# Substitutions in a minibinder for a SpoT-like hydrolase domain protein

The target is the SpoT-like ppGpp hydrolase domain protein of Orientia tsutsugamushi.

Target sequence: MEMIQILRIQRSQNKTELLLIKLFDRFHNIITIFIKPLQKRQEIIFETQQKFIALAEYLKLPEIGERLSEYCKLVWQQRNITISPSPKNCT

Starting binder sequence: QLRRMLRIYFSILSIGARVVRSRVRDRALRRDFRRLDEALDAAERSDDPEEYFDEIIEVLRELKRRARRSRSVRALLRLMIKIIESMRDIVRRQ

A model of the two together, with the target as the first chain:
Amino acid sequence: MEMIQILRIQRSQNKTELLLIKLFDRFHNIITIFIKPLQKRQEIIFETQQKFIALAEYLKLPEIGERLSEYCKLVWQQRNITISPSPKNCT
Amino acid sequence: QLRRMLRIYFSILSIGARVVRSRVRDRALRRDFRRLDEALDAAERSDDPEEYFDEIIEVLRELKRRARRSRSVRALLRLMIKIIESMRDIVRRQ
């Protein structure tokens, strides 16, 4: 499972900074999610829920996981909303 | 709903700023992260948060310049700058 793979990578390399960088890179992908096609959005949401919330917990940052989960729910509720030129249509 | 998403974005960035600050060993630089925390907090509460994008970017760039001793802190700050720049671009296209 993806969480197990994340833990194995961290143990083998012991690079907390690399994992933090990956977490911030995920933030960037999530912020730009409405620019992406619907299928790609679904993949990003799924991956975030499956491994990046667990990564945040591992890094002792559960608040980040909570905010990511909240955002994923918002995006999922608005998945029929069109692409980035009109983000205020995210209702 | 754009405002609601921006508030989540700024909340995440505020937490991220705390994380980056925890990796900084220079006490004077750590203290200067207060400017970043205050700007992010103000942006989160604001009715017009896009007015804060340029200020936040400039604070981040200054902090990055002063973090010359840590490649990881500089990399994290660079990512935060890219995140804010993307938020600004998205908002300005509307």
């Amino acid at each position: 499972m993806e969480m197990i793979q994340i833990l194995r990578i961290q143990r083998s390399q012991n690079k907390t900074e690399l994992l933090l960088i990956k977490l911030f890179d995920r933030f960037h992908n999530i912020i730009t999610i409405f620019i992406k096609p619907l299928q790609k959005r679904q993949e990003i949401i799924f991956e975030t829920q499956q491994k990046f919330i667990a990564l945040a917990e591992y890094l002792k940052l559960p608040e980040i996981g909570e905010r990511l989960s909240e955002y994923c729910k918002l995006v999922w509720q608005q998945r029929n909303i069109t692409i980035s030129p009109s983000p205020k249509n995210c209702t | 709903q754009l405002r609601r998403m921006l508030r989540i974005y700024f909340s995440i960035l505020s937490i991220g700023a705390r994380v980056v600050r925890s990796r900084v060993r220079d006490r004077a630089l750590r203290r200067d992260f207060r400017r970043l925390d205050e700007a992010l907090d103000a942006a989160e509460r604001s009715d017009d948060p896009e007015e804060y994008f340029d200020e936040i970017i400039e604070v981040l760039r200054e902090l990055k310049r002063r973090a010359r001793r840590s490649r990881s802190v500089r990399a994290l700050l660079r990512l935060m700058i890219k995140i804010i720049e993307s938020m600004r671009d998205i908002v300005r296209r509307q």

Every structure and binding outcome here is predicted, not measured.

## Helix 4 and the start of helix 1

Problem. The first candidate carries D89A, at a position in binder helix 4 with no lasting target contact. Would it be a stronger or a weaker binder?

Solution. Neither; it is predicted to be about equivalent. A89 makes no lasting contact either, which probably explains why. The starting design remains the running best.

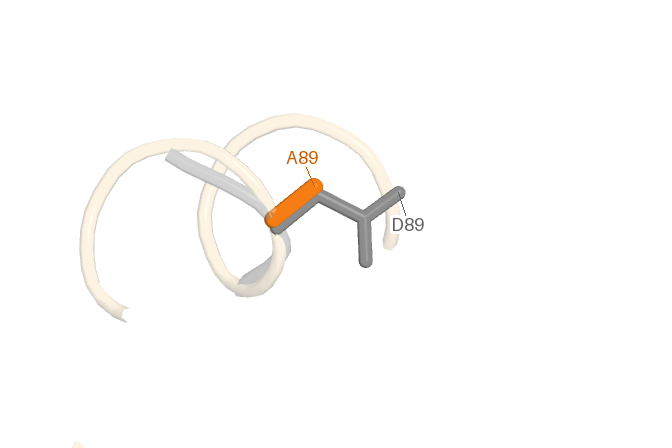
D89A, with the old binder overlaid on the new pose and no target residue near enough to draw; close-ups show old side chains in gray, new ones in orange and target residues in blue. Throughout, dashed lines are the polar contacts of just the one model drawn; only those that persist from model to model count as bonds in the text.

Problem. Binder M5 in helix 1 rests against target F34, Y71 and L74, and binder S72 in helix 4 against target E17. Is M5K with S72N favourable or unfavourable for binding?

Solution. Favourable, by prediction, and this candidate becomes the running best. K5 still touches target Y71 and hydrogen-bonds to target Q78, while N72 adds a hydrogen bond to target E17. These polar pairings may supply the gain, though neither substitution is tested alone.

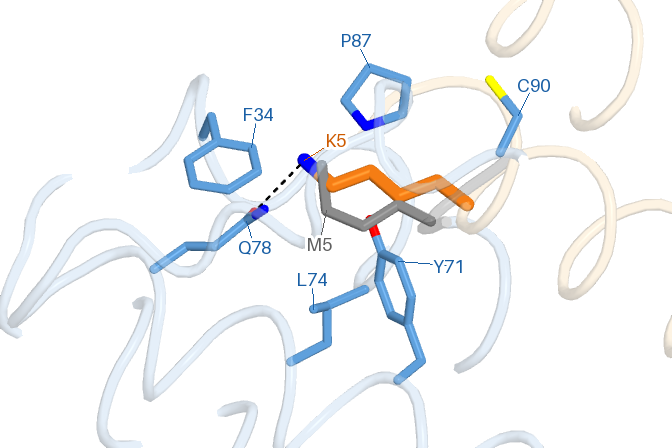
M5K beside target F34, Y71, L74 and Q78.

Problem. Binder N72 hydrogen-bonds to target E17, and binder K82 grazes target H28. If N72A and K82I are introduced, does binding go down?

Solution. Yes, predicted binding drops, and neither is kept. A72 touches target E17 without the hydrogen bond, I82 leans on target H28, and binder L79 loses target D25. The missing bond may cost more than the added packing repays.

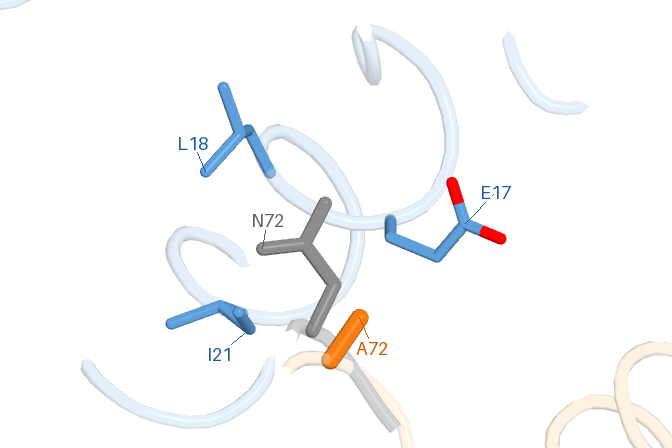
N72A beside target E17, L18 and I21.

Problem. Binder I8 lies against target E70 and Y71, while binder K82 only brushes target H28. Does I8F with K82L enhance binding?

Solution. No, it reduces modelled binding and is set aside. F8 meets target R67 and Y71, and L82 remains marginal. Binder K5 loses target Y71, and binder S11 its hydrogen bond to target R67, suggesting that the larger ring disturbs its neighbours.

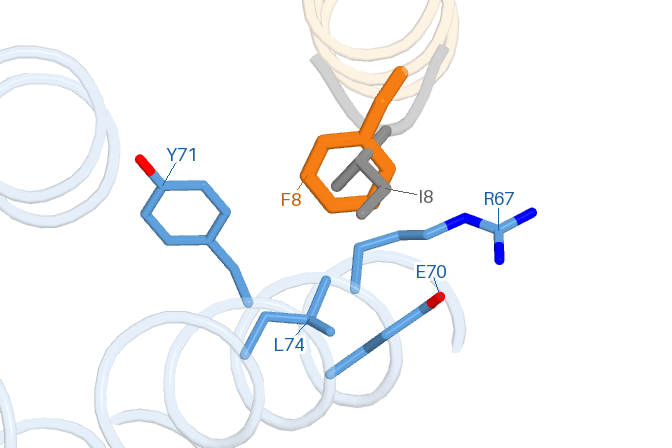
I8F among target R67, E70, Y71 and L74.

## The target surface around E17, I21 and F24

Problem. In helix 4, binder A75 touches target I21, and binder L76 sits against target L20, I21 and F24. Is A75L with L76Q an improvement or a regression over the running best?

Solution. A large predicted regression, so the running best stands. L75 still touches target I21. Q76 keeps that neighbour too and hydrogen-bonds to the backbone of target E17, but loses target L20 and F24. A polar amide probably suits this hydrophobic patch poorly, although added bulk at 75 may contribute.

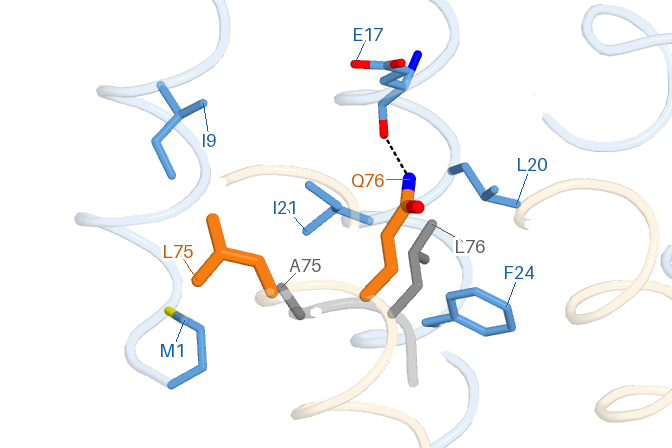
A75L and L76Q near target E17, L20, I21 and F24.

Problem. Binder I8 contacts target E70 and Y71, and binder L76 covers target L20, I21 and F24. Does I8R with L76M sacrifice binding strength?

Solution. Yes, much of the predicted strength is sacrificed, and the pair is dropped. R8 forms a salt bridge with target E70 but leaves target Y71; M76 keeps the leucine's partners and adds target E17. Binder K5 loses target Y71 and Q78, and binder M80 loses target F24. The salt bridge apparently cannot offset these losses on both helices.

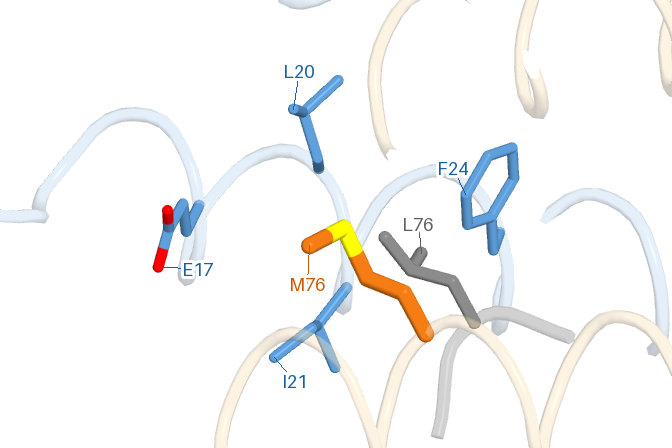
L76M beside target E17, L20, I21 and F24.

Problem. Binder N72 hydrogen-bonds to target E17, and binder A75 meets target I21. Would a candidate with N72M and A75F be stronger or weaker?

Solution. Far weaker, the prediction suggests, and it is discarded. M72 touches target E17, L18 and I21 without the hydrogen bond, F75 gains no new partner, and binder L79 loses target D25. As with N72A, removing the polar group may matter, and the ring at 75 may crowd the helix.

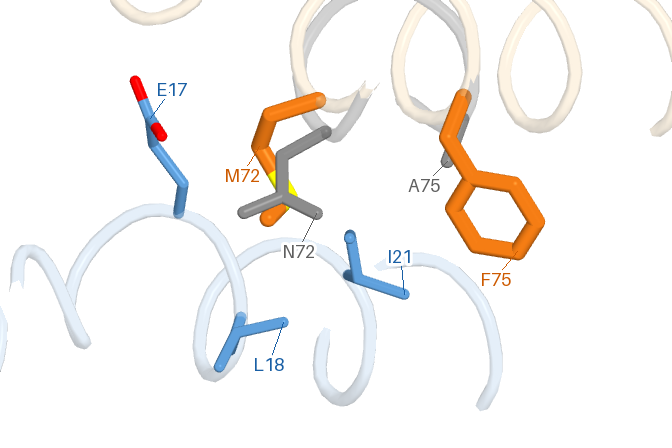
N72M and A75F beside target E17, L18 and I21.

## The middle and end of helix 1, alongside helix 4

Problem. Binder I12 nestles against target F27 and R67, and binder R23 forms a salt bridge with target E17. Is I12Q with R23Q favourable or unfavourable?

Solution. Strongly unfavourable in the prediction, so neither is retained. The binder cannot be placed reliably, leaving no new contacts to interpret. Burying a polar group and removing a salt bridge are both plausible causes.

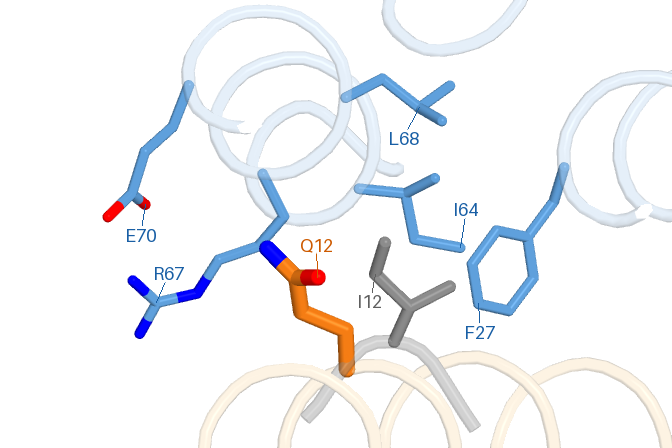
I12Q overlaid on the earlier design's pose, near target F27, I64, R67 and L68.

Problem. Binder R23 pairs with the charge of target E17, which binder V73 scarcely reaches. If R23H and V73I are introduced, does binding go down?

Solution. No, predicted binding goes up, and both join the running best. H23 lies against target T16 and E17 and hydrogen-bonds to the latter. I73 remains peripheral, while binder I12 gains target L68. The salt bridge appears dispensable; histidine's fit may help, but its effect cannot be separated from that of V73I.

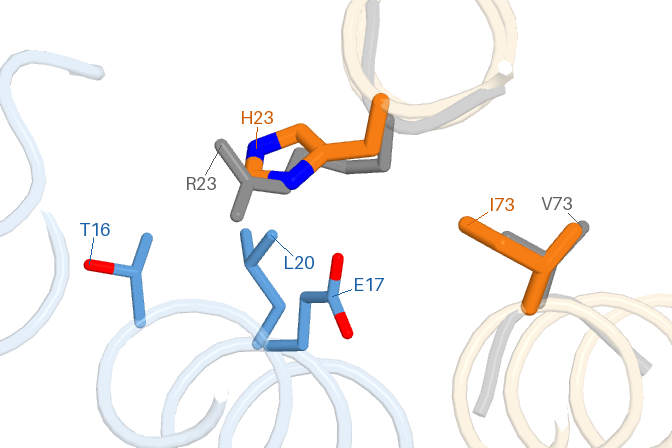
R23H and V73I near target T16, E17 and L20.

Problem. Binder I12 now contacts target F27, R67 and L68, and binder K82 rests on target H28. Does I12E with K82R enhance binding?

Solution. No, it sharply reduces computed binding and is not kept. No dependable arrangement of the complex emerges. K82R preserves its charge, so the likelier cause is a carboxylate among hydrophobic neighbours at 12, even with target R67 nearby.

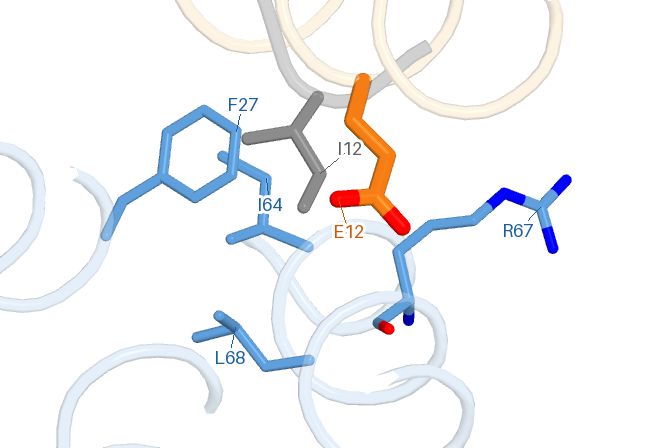
I12E overlaid on the earlier design's pose, among target F27, I64, R67 and L68.

## Both helices facing target L20 to F27

Problem. Binder L79 in helix 4 touches target I21, F24 and D25. Is L79I an improvement or a regression?

Solution. Neither; it is predicted to perform roughly on par, and L79 stays. I79 reaches the same residues, suggesting that the site accepts either shape of this hydrophobic side chain.

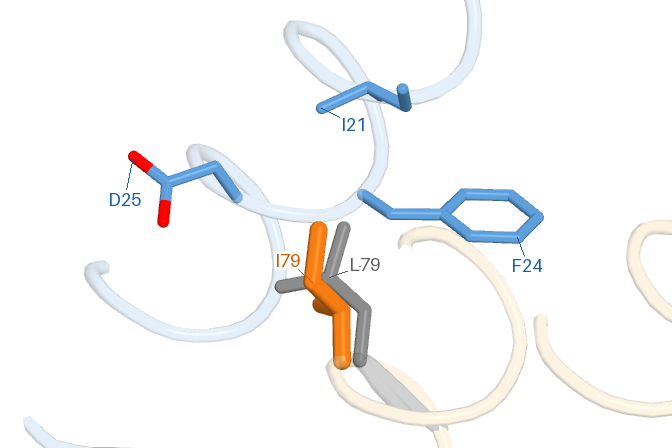
L79I beside target I21, F24 and D25.

Problem. Binder L13 leans on target F27, and binder L76 on target L20, I21 and F24. Does L13R with L76K sacrifice binding strength?

Solution. Yes, predicted strength falls steeply, and both leucines stay. The candidate has no trustworthy docked position. Its new charges would probably have to shed water against a largely nonpolar surface, which is costly.

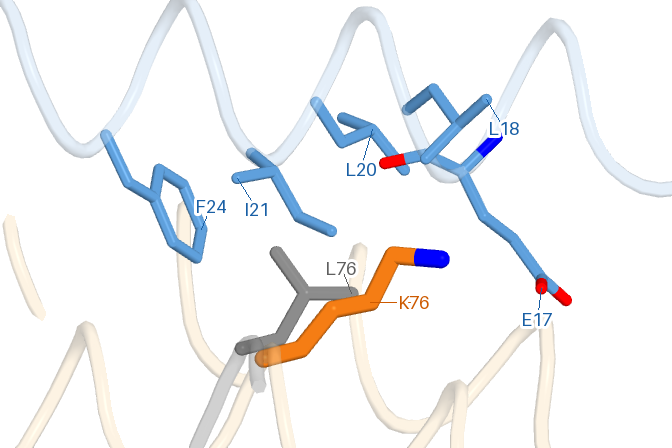
L76K overlaid on the earlier design's pose, near target E17, L20, I21 and F24.

Problem. Binder V19 in helix 1 contacts target L20 and L61, and binder M80 in helix 4 contacts target F24. Would a candidate with V19A and M80F be stronger or weaker?

Solution. Stronger, by prediction, making it the running best. A19 retains only target L61, and F80 meets target F24. Binder I12 and I83 also gain target F24, although binder L76 loses it and binder A75 loses target I21. Shrinking one side chain while making another aromatic may let the helices settle better around that target ring.

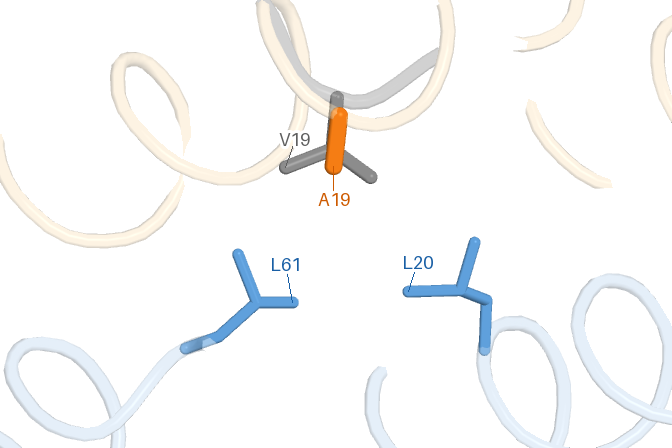
V19A beside target L20 and L61.

Problem. Binder G16 in helix 1 hardly reaches target F24 and I64, while binder F80 lies against target F24. Does G16Y with F80L enhance binding?

Solution. No, it reduces predicted binding, and the running best is unchanged. Y16 contacts target L23, F24, F27 and I64 and hydrogen-bonds to the backbone of target L23. L80 keeps target F24, and binder V20 and L76 gain it, but binder I12 loses it and binder L79 loses target D25. Despite its contacts, tyrosine may be too bulky here, or the ring at 80 may be missed.

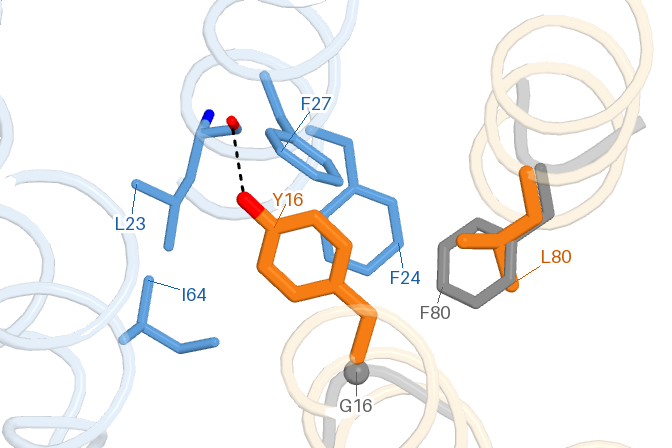
G16Y and F80L among target L23, F24, F27 and I64.

## The loop before helix 4

Problem. Binder A67 lies in a loop and has no persistent target contact. Is A67R an improvement or a regression?

Solution. A predicted regression, so A67 stays. R67 in the binder finds no lasting partner either. Elsewhere, contacts shift both ways: binder H23 gains a hydrogen bond to the backbone of target Q13, for instance, while binder N72 loses one to target N14 and binder L76 leaves target L20. The contacts offer no clear explanation.

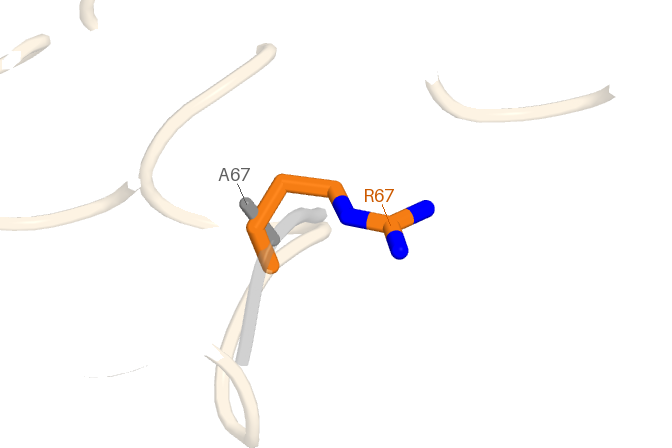
A67R, with no target residue near enough to draw.

## Helix 1 beside target F27

Problem. Binder I12 is surrounded by target F24, F27, I64, R67 and L68, and binder L76 touches target L20 and I21. Does I12A with L76V sacrifice binding strength?

Solution. Yes, the predicted loss is large, and neither is adopted. A12 reaches only target F27 and R67, and V76 only target I21; binder L13 also loses target F27. Both replacements are nonpolar, so size probably matters at one or both sites.

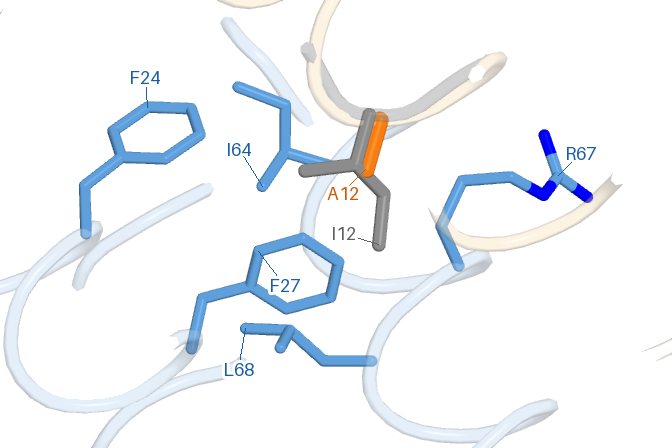
I12A among target F24, F27, I64, R67 and L68.

Problem. Binder Y9 lies against target F27, I31 and Y71 and hydrogen-bonds to that tyrosine. Would the Y9T candidate be stronger or weaker?

Solution. Stronger, the prediction indicates, and it becomes the running best. T9 keeps only target F27. Binder L13 moves from target F27 to F24, binder A75 regains target I21, and binder K82 contacts target H28. The gain belongs to Y9T alone, perhaps because a smaller side chain lets both helices seat better.

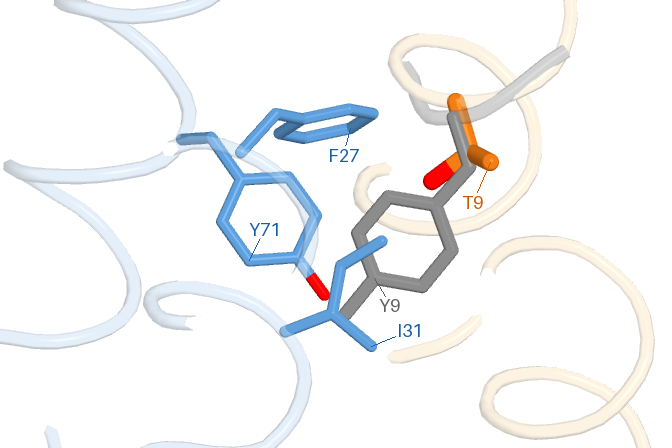
Y9T beside target F27, I31 and Y71.

## The whole interface

The best design overall carries M5K, Y9T, V19A, R23H, S72N, V73I and M80F. It is predicted to bind far better than the starting design, with a confidently modelled interface.

Final binder sequence: QLRRKLRITFSILSIGARAVRSHVRDRALRRDFRRLDEALDAAERSDDPEEYFDEIIEVLRELKRRARRSRNIRALLRLFIKIIESMRDIVRRQ

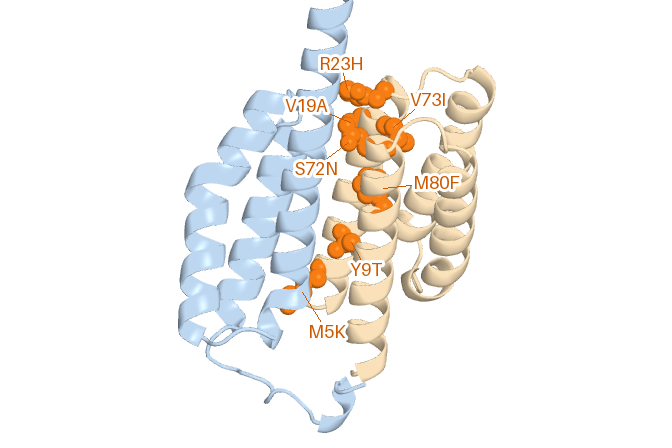
The final complex, with the target in pale blue, the binder in pale orange and side chains that differ from the start as orange spheres.

The predictions favour a hydrophobic centre built from binder helices 1 and 4. Binder I12 meets target F24, F27 and R67, binder L76 covers target L20 and I21, and binder L13, L79, F80 and I83 gather around target F24. Isoleucine at 12 and leucine at 76 look especially worth keeping: every candidate that replaces either fares far worse, though always with a second substitution. Binder position 79 accepts leucine or isoleucine.

At the edges, the predictions favour side chains that can hydrogen-bond: binder K5 with target Q78, binder H23 with target E17, and binder N72 with target N14 and E17. They also favour threonine over tyrosine at binder position 9 and, on the less certain evidence of paired substitutions, small residues at 16, 19 and 75, isoleucine at 8 and phenylalanine at 80.

The predictions argue against polar or charged groups in the hydrophobic centre, smaller side chains at binder positions 12 and 76, nonpolar ones at 72, and arginine at 67. An added salt bridge or a bulky ring is not expected to help if it displaces the packing around it.